# Minibinder variants against a bacterial ABM domain-containing protein

The target is an ABM domain-containing protein from bacteria.

Target sequence: MDQPFTLVGTAHPKPERAEELRQLLLSFVEPTRQEPGCLEYHFHEDRDSSGVFVFYEAWRSEKDLDAHLALPHLRGFWERRMDYLERDLEIRYLTMLSPYEEHEEHEGPREV

Starting binder: GERERRRRQMRKRARLLELYEQVEEALGRLEARLDPGDRGAVELARIAQDLLAAAALTLERIAEGDAQDFVIDYLIWVSELVLSKLRRQ

Structure prediction before any mutation:
């Protein structure tokens, strides 16, 4: 059907807030993956720039990303993000040119 | 005002600490019987470990008077979710 709505986001934390932000952003992963519109949600640290964080995200639609961003903790983070960051988030919205195939759901503890 | 905000955060600190201890206990039980081949259980254990680290930092921030309200509320909510998942293991 329609290709996923995808993005790559980069966060540059203030050095003194980097570990706090790492833990907060890691804590977003499980709940986000449980959202029905979330297809991929992966949190990374840049291999060449310690303390620089990168999200790769795929959503069924832009509407589903909008719903995600409307959650109270995402609104709270967006409002206060500059308390954590030395410069604003850099987000690249992408058009997926290759086909996307969803993984079949596996039974068990992937339901977090 | 600020007095009401501090009182609210201290009540929430008590709740978050209670959840921290419950998640820690439930995680310990999972880890004691963890099969490395059970990828879902391994993933849940890692998620719980990351949650405990985030909660520990936030508990310290509350004690220092430097915690953000949205962070406290979120960590309480996600701790309840993760605890529920751990107890179903």
């Amino acid at each position: 059907m329609d290709q996923p709505f995808t993005l790559v986001g980069t966060a540059h934390p203030k050095p003194e807030r980097a570990e706090e932000l790492r833990q907060l952003l890691l804590s977003f992963v499980e709940p986000t993956r449980q959202e029905p519109g979330c297809l991929e949600y992966h949190f990374h640290e840049d291999r060449d720039s310690s303390g620089v964080f990168v999200f790769y995200e795929a959503w069924r639609s832009e509407k589903d990303l909008d719903a995600h961003l409307a959650l109270p903790h995402l609104r709270g983070f967006w409002e206060r993000r500059m308390d954590y960051l030395e410069r604003d988030l850099e987000i690249r919205y992408l058009t997926m040119l290759s086909p996307y195939e969803e993984h079949e759901e596996h039974e068990g503890p992937r339901e977090v | 005002g600020e007095r009401e905000r501090r009182r609210r955060q201290m009540r929430k600190r008590a709740r978050l600490l209670e959840l921290y201890e419950q998640v820690e206990e439930a995680l310990g039980r999972l880890e004691a019987r963890l099969d490395p081949g059970d990828r879902g259980a391994v993933e849940l254990a890692r998620i719980a470990q990351d949650l405990l680290a985030a909660a520990a930092l936030t508990l310290e921030r509350i004690a220092e008077g430097d915690a953000q309200d949205f962070v406290i509320d979120y960590l309480i909510w996600v701790s309840e979710l993760v605890l529920s998942k751990l107890r179903r293991q």

Every structure here, like every gain, loss or neutral result, is a computational estimate rather than a measurement.

## Y to R at position 74

The first candidate changes Y to R at position 74, and predicted binding is sharply reduced. In the starting design, our initial reference, this tyrosine on binder helix 3 lies against target L24, S27, F28 and H73 and hydrogen-bonds to the backbone of S27 and F28. With arginine, the binder cannot be placed reliably. A flexible, charged chain is probably a poor substitute for a flat ring here, and Y74 stays.

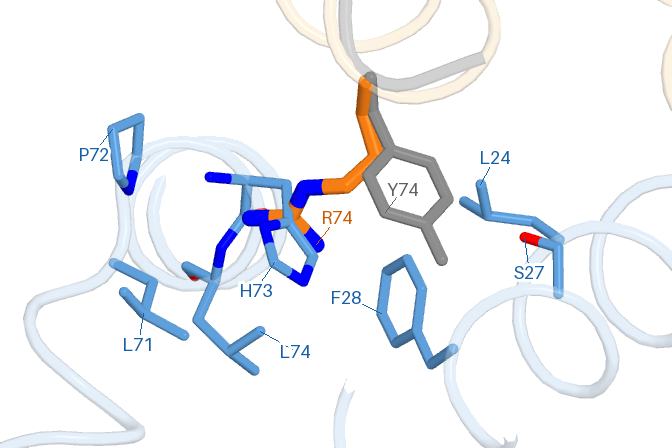
Y (gray) to R (orange) at position 74, with the variant overlaid on the reference pose and target residues, including L24, S27, F28 and H73, in blue. Only one of the repeated predictions is pictured each time, with dashes for its possible hydrogen bonds; the text counts only contacts that most of the models share.

## I to F at position 47

Changing I to F at position 47, on helix 2, is predicted to boost binding. The isoleucine touches only target E30, whereas the ring spreads across S27, E30 and P31. That broader coverage seems to outweigh the contacts lost elsewhere: binder E43, D50 and Y74 part from target R33, L26 and L24, respectively. This candidate becomes the reference.

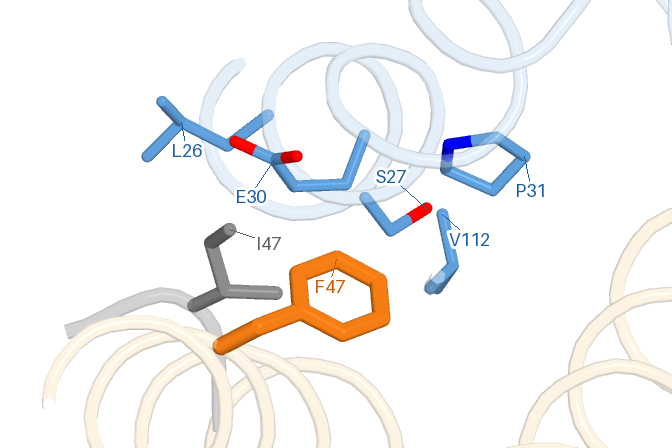
I to F at position 47, beside target S27, E30 and P31.

## Y to F at position 74

With Y to F at position 74, predicted binding is essentially unchanged. The hydrogen bond to the target's S27 backbone goes, but the ring still meets S27, F28 and H73 and now reaches P31. The ring therefore appears to matter more than the hydroxyl. The reference keeps its tyrosine.

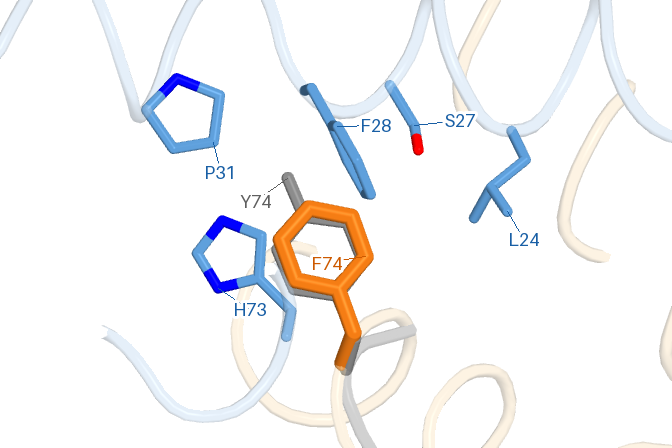
Y to F at position 74, with target S27, F28, P31 and H73.

## F to D at position 70

A large predicted loss follows from F to D at position 70. In the reference, this helix 3 phenylalanine nestles among target L24, G76, F77, R80 and Y84. The aspartate candidate has no dependable bound arrangement, plausibly because a short, charged group covers little of that surface and is costly to strip of water. It is set aside.

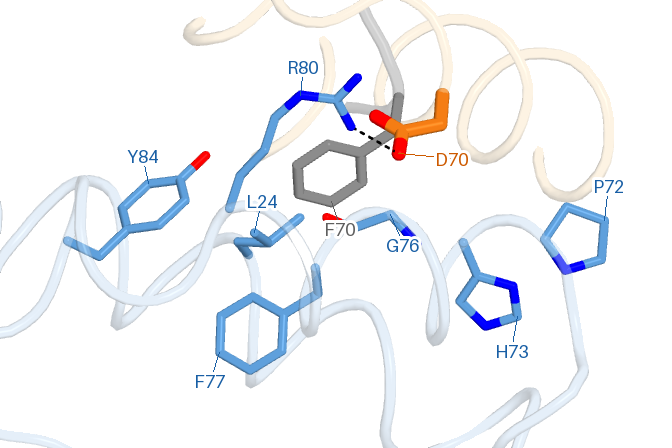
F to D at position 70, among target L24, G76, F77, R80 and Y84.

## F to L at position 70

Mutating F to L at position 70 makes predicted affinity far lower. Where the binder sits becomes uncertain, so there are no new contacts to read. Leucine is nonpolar too, which suggests that the patch around target G76 and F77 needs the breadth and flatness of a ring as well. F70 remains.

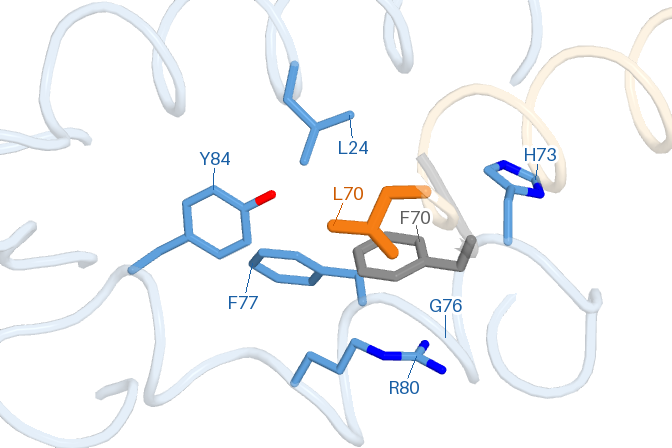
F to L at position 70, near target G76, F77 and R80.

## F to Y at position 70

The mutation of F to Y at position 70 is expected to reduce affinity. The ring holds on to target G76, F77 and R80 but loses L24 and Y84, and binder Q68 gives up its hydrogen bond to target R80. Binder D50 regains target L26 and binder K85 pairs with target E30, without making up the difference. The hydroxyl may keep the ring from seating fully, and the reference stands.

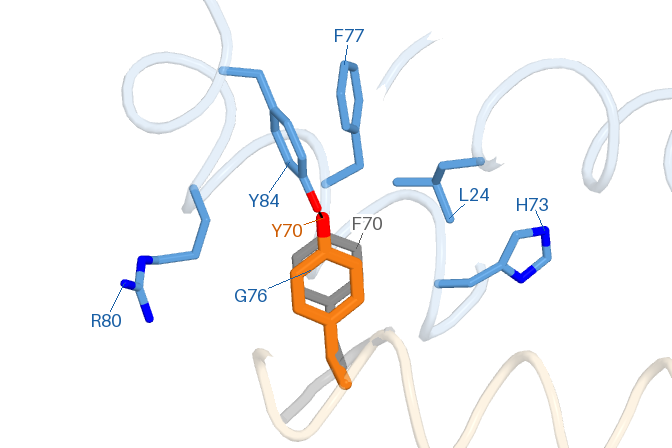
F to Y at position 70, with target L24, G76, F77, R80 and Y84.

## F to N at position 70

For F to N at position 70, predicted binding is greatly reduced. The phenylalanine's contacts around target F77 give way to a complex too uncertain to interpret. Asparagine is neutral, so aspartate's charge is unlikely to be the whole story; both lack the ring. This mutation is dropped.

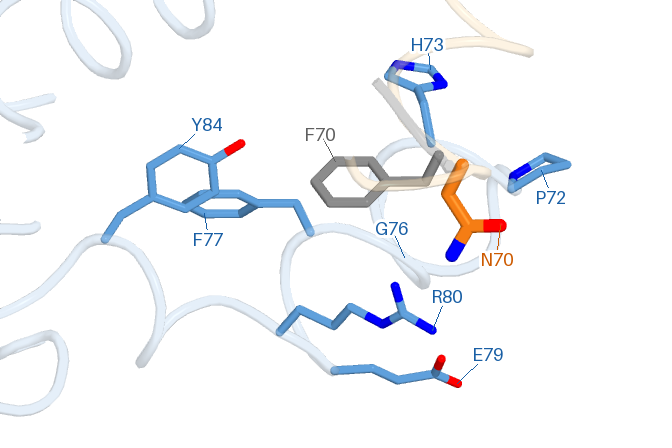
F to N at position 70, next to target G76, F77, R80 and Y84.

## E to R at position 43

Reversing a charge on helix 2, E to R at position 43, gives a predicted gain. The glutamate has no stable partner in the current reference, while arginine forms a salt bridge with target E30 and leans on P109. It also comes close to the target's positive R33, but the attraction apparently prevails. R43 joins F47 in the new reference.

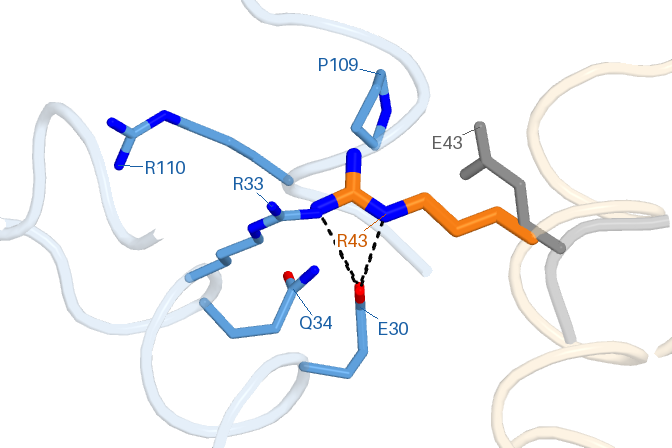
E to R at position 43, with target E30, R33 and P109.

## L to V at position 51

Predicted affinity is much higher with L to V at position 51, also on helix 2. Neither side chain makes a lasting contact with the target. Elsewhere, binder Y74 gains a hydrogen bond to target S27, binder R43 is no longer close to target R33, and binder F70 loses target L24. The smaller residue might let the helices settle differently, but the contacts do not really explain so large an effect. V51 is carried forward.

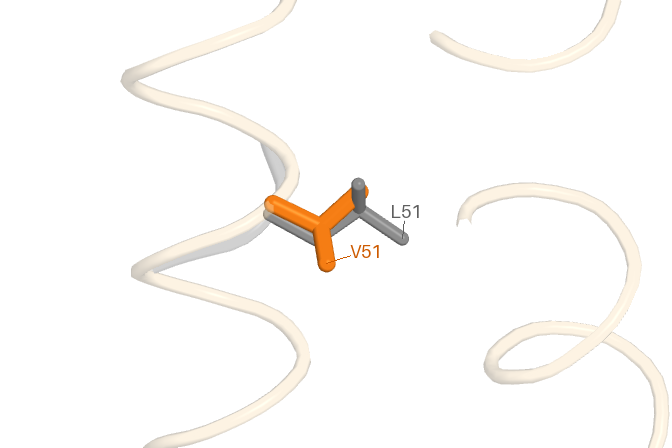
L to V at position 51, with no target residue near enough to draw.

## K to R at position 85

Swapping K to R at position 85 leaves predicted affinity about the same. The lysine, late in helix 3, hydrogen-bonds to target Q34 and forms a salt bridge with E111; arginine only grazes target E30 and Q34. Those polar links may be worth little, as is common where water competes for them. The reference retains K85.

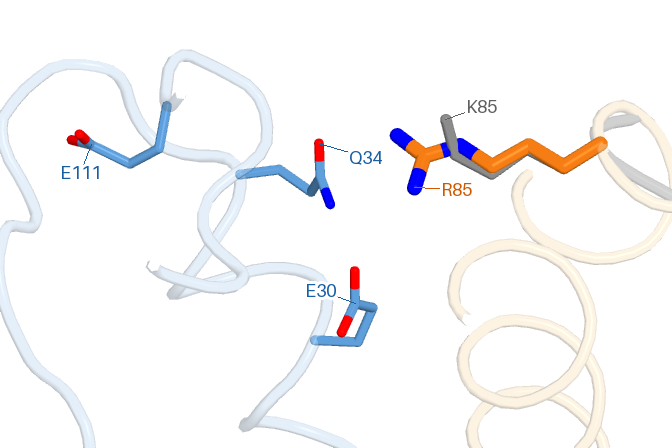
K to R at position 85, near target E30, Q34 and E111.

## F to W at position 70

The next candidate takes F to W at position 70, with no appreciable change in predicted binding. Tryptophan keeps target G76 and F77 and trades R80 and Y84 for L24, F28 and H73, while binder W77 also picks up target H73. A larger, mostly nonpolar aromatic group seems able to find equivalent packing. With no advantage to the swap, F70 stays.

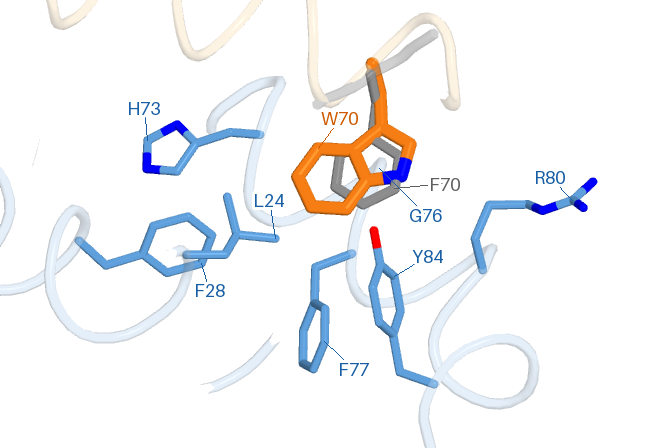
F to W at position 70, among target L24, F28, H73, G76 and F77.

## R to K at position 61

Predicted binding holds steady after R to K at position 61, on helix 2. Lysine preserves the salt bridge to target E20, shedding both arginine's packing against that residue and its proximity to the like-charged target R17. Either positive side chain appears to serve, and the reference is unaltered.

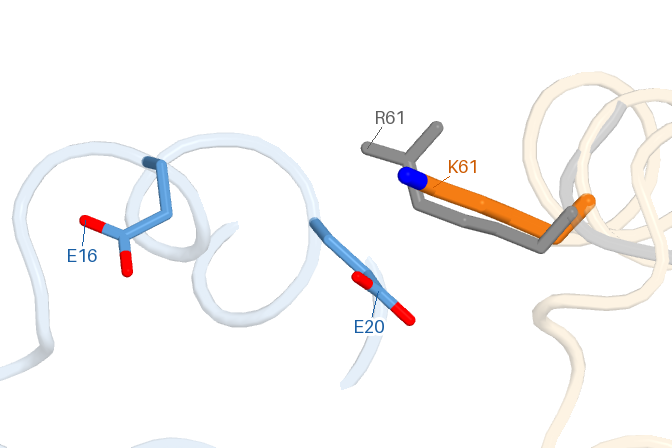
R to K at position 61, beside target E16 and E20.

## L to N at position 75

Changing L to N at position 75 is predicted to diminish binding. This helix 3 leucine only brushes target S27, and asparagine makes no persistent contact. The neighbouring binder Y74 loses a hydrogen bond to target S27, although binder L57 and F70 pick up target E20 and L24. Leucine may act indirectly, supporting the helix packing that positions Y74, and it is kept.

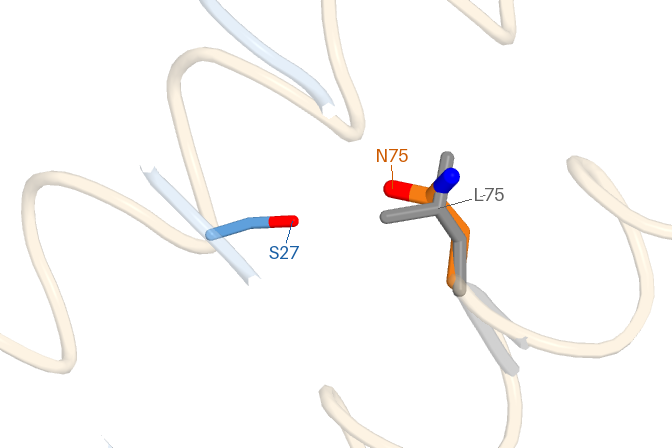
L to N at position 75, with target S27.

## L to I at position 57

The L to I mutation at position 57 is predicted to be neutral. Both isomers rest against target E19 and Q23 from helix 2, and isoleucine adds E20 to no evident benefit. This polar stretch of the target seems indifferent to where the side chain branches. L57 remains in the reference.

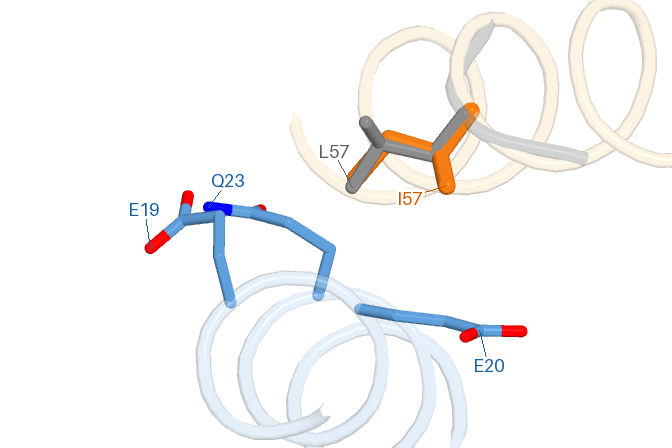
L to I at position 57, alongside target E19, E20 and Q23.

## F to R at position 70

Going from F to R at position 70 is expected to reduce affinity severely. Arginine still touches target G76 and finds a salt bridge with E79, but it abandons F77, R80 and Y84 and approaches the target's positive R75. An ion pair apparently cannot repay the lost aromatic packing, so the candidate goes no further.

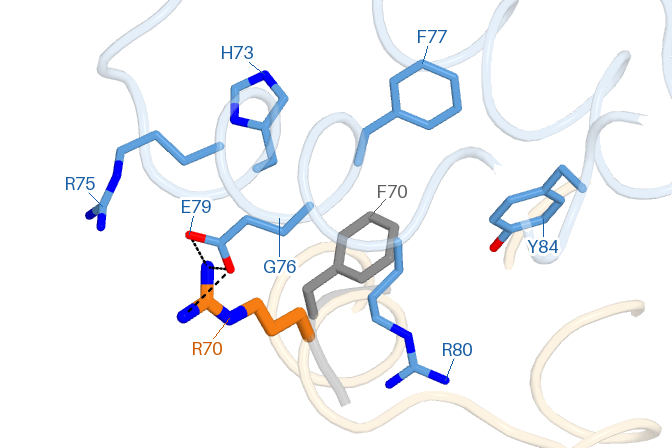
F to R at position 70, with target R75, G76, F77, E79 and R80.

## D to N at position 50

Removing a charge on helix 2, D to N at position 50, brings neither a clear predicted gain nor a loss. Both side chains lie against target L26, a contact that presumably depends more on size than on charge. The reference keeps D50.

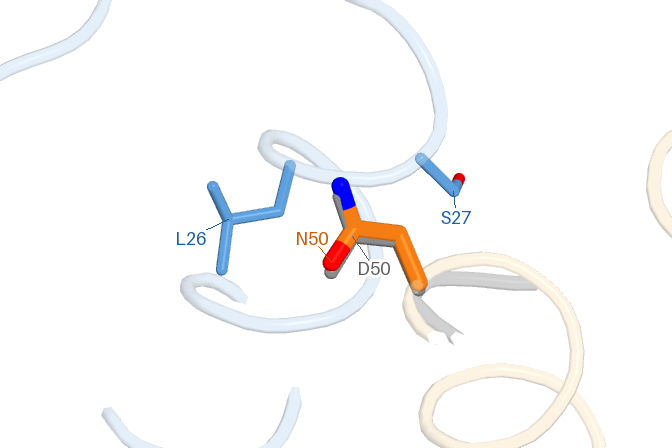
D to N at position 50, near target L26 and S27.

## Y to H at position 74

With Y to H at position 74, predicted affinity stays roughly level. Histidine lacks tyrosine's contact with target L24 and its bond to the S27 backbone, yet still hydrogen-bonds to S27 and sits against F28 and H73. Binder F70 and W77 meanwhile gain target L24 and H73. A smaller aromatic ring seems sufficient, but it is not adopted.

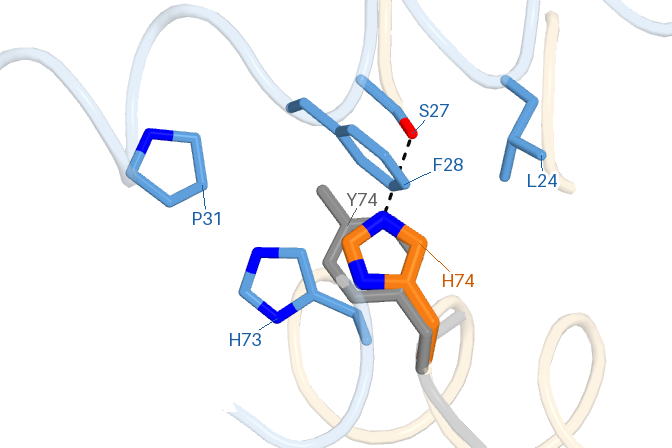
Y to H at position 74, with target L24, S27, F28 and H73.

## The final design: I to F at 47, E to R at 43 and L to V at 51

The best design overall carries these three mutations, and its predicted binding is greatly improved over the start, with a confidently modelled interface.

Final binder: GERERRRRQMRKRARLLELYEQVEEALGRLEARLDPGDRGAVRLARFAQDVLAAAALTLERIAEGDAQDFVIDYLIWVSELVLSKLRRQ

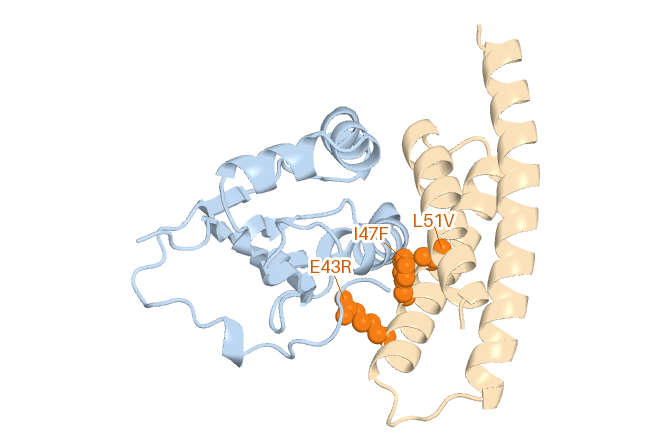
The whole final complex, with the target pale blue, the binder pale orange and the side chains that differ from the start as orange spheres.

## What the predictions favor against this target

The interface appears to rest on aromatic residues of binder helix 3. At position 70, facing target G76 and F77, the predictions favor phenylalanine or tryptophan; tyrosine is worse, and leucine, aspartate, asparagine and arginine are far worse. At position 74, against target S27, F28 and H73, they accept tyrosine, phenylalanine or histidine and strongly disfavor arginine.

On helix 2, they prefer phenylalanine to isoleucine at 47, over target E30 and P31, and arginine to glutamate at 43, opposite E30. Positions with little or no target contact also count: valine is much preferred to leucine at 51, and leucine to asparagine at 75, perhaps through the binder's own packing. Binder positions 50, 57, 61 and 85 tolerate the conservative mutations tried. Above all, the predictions argue against giving up the rings at 70 and 74, even in exchange for a salt bridge.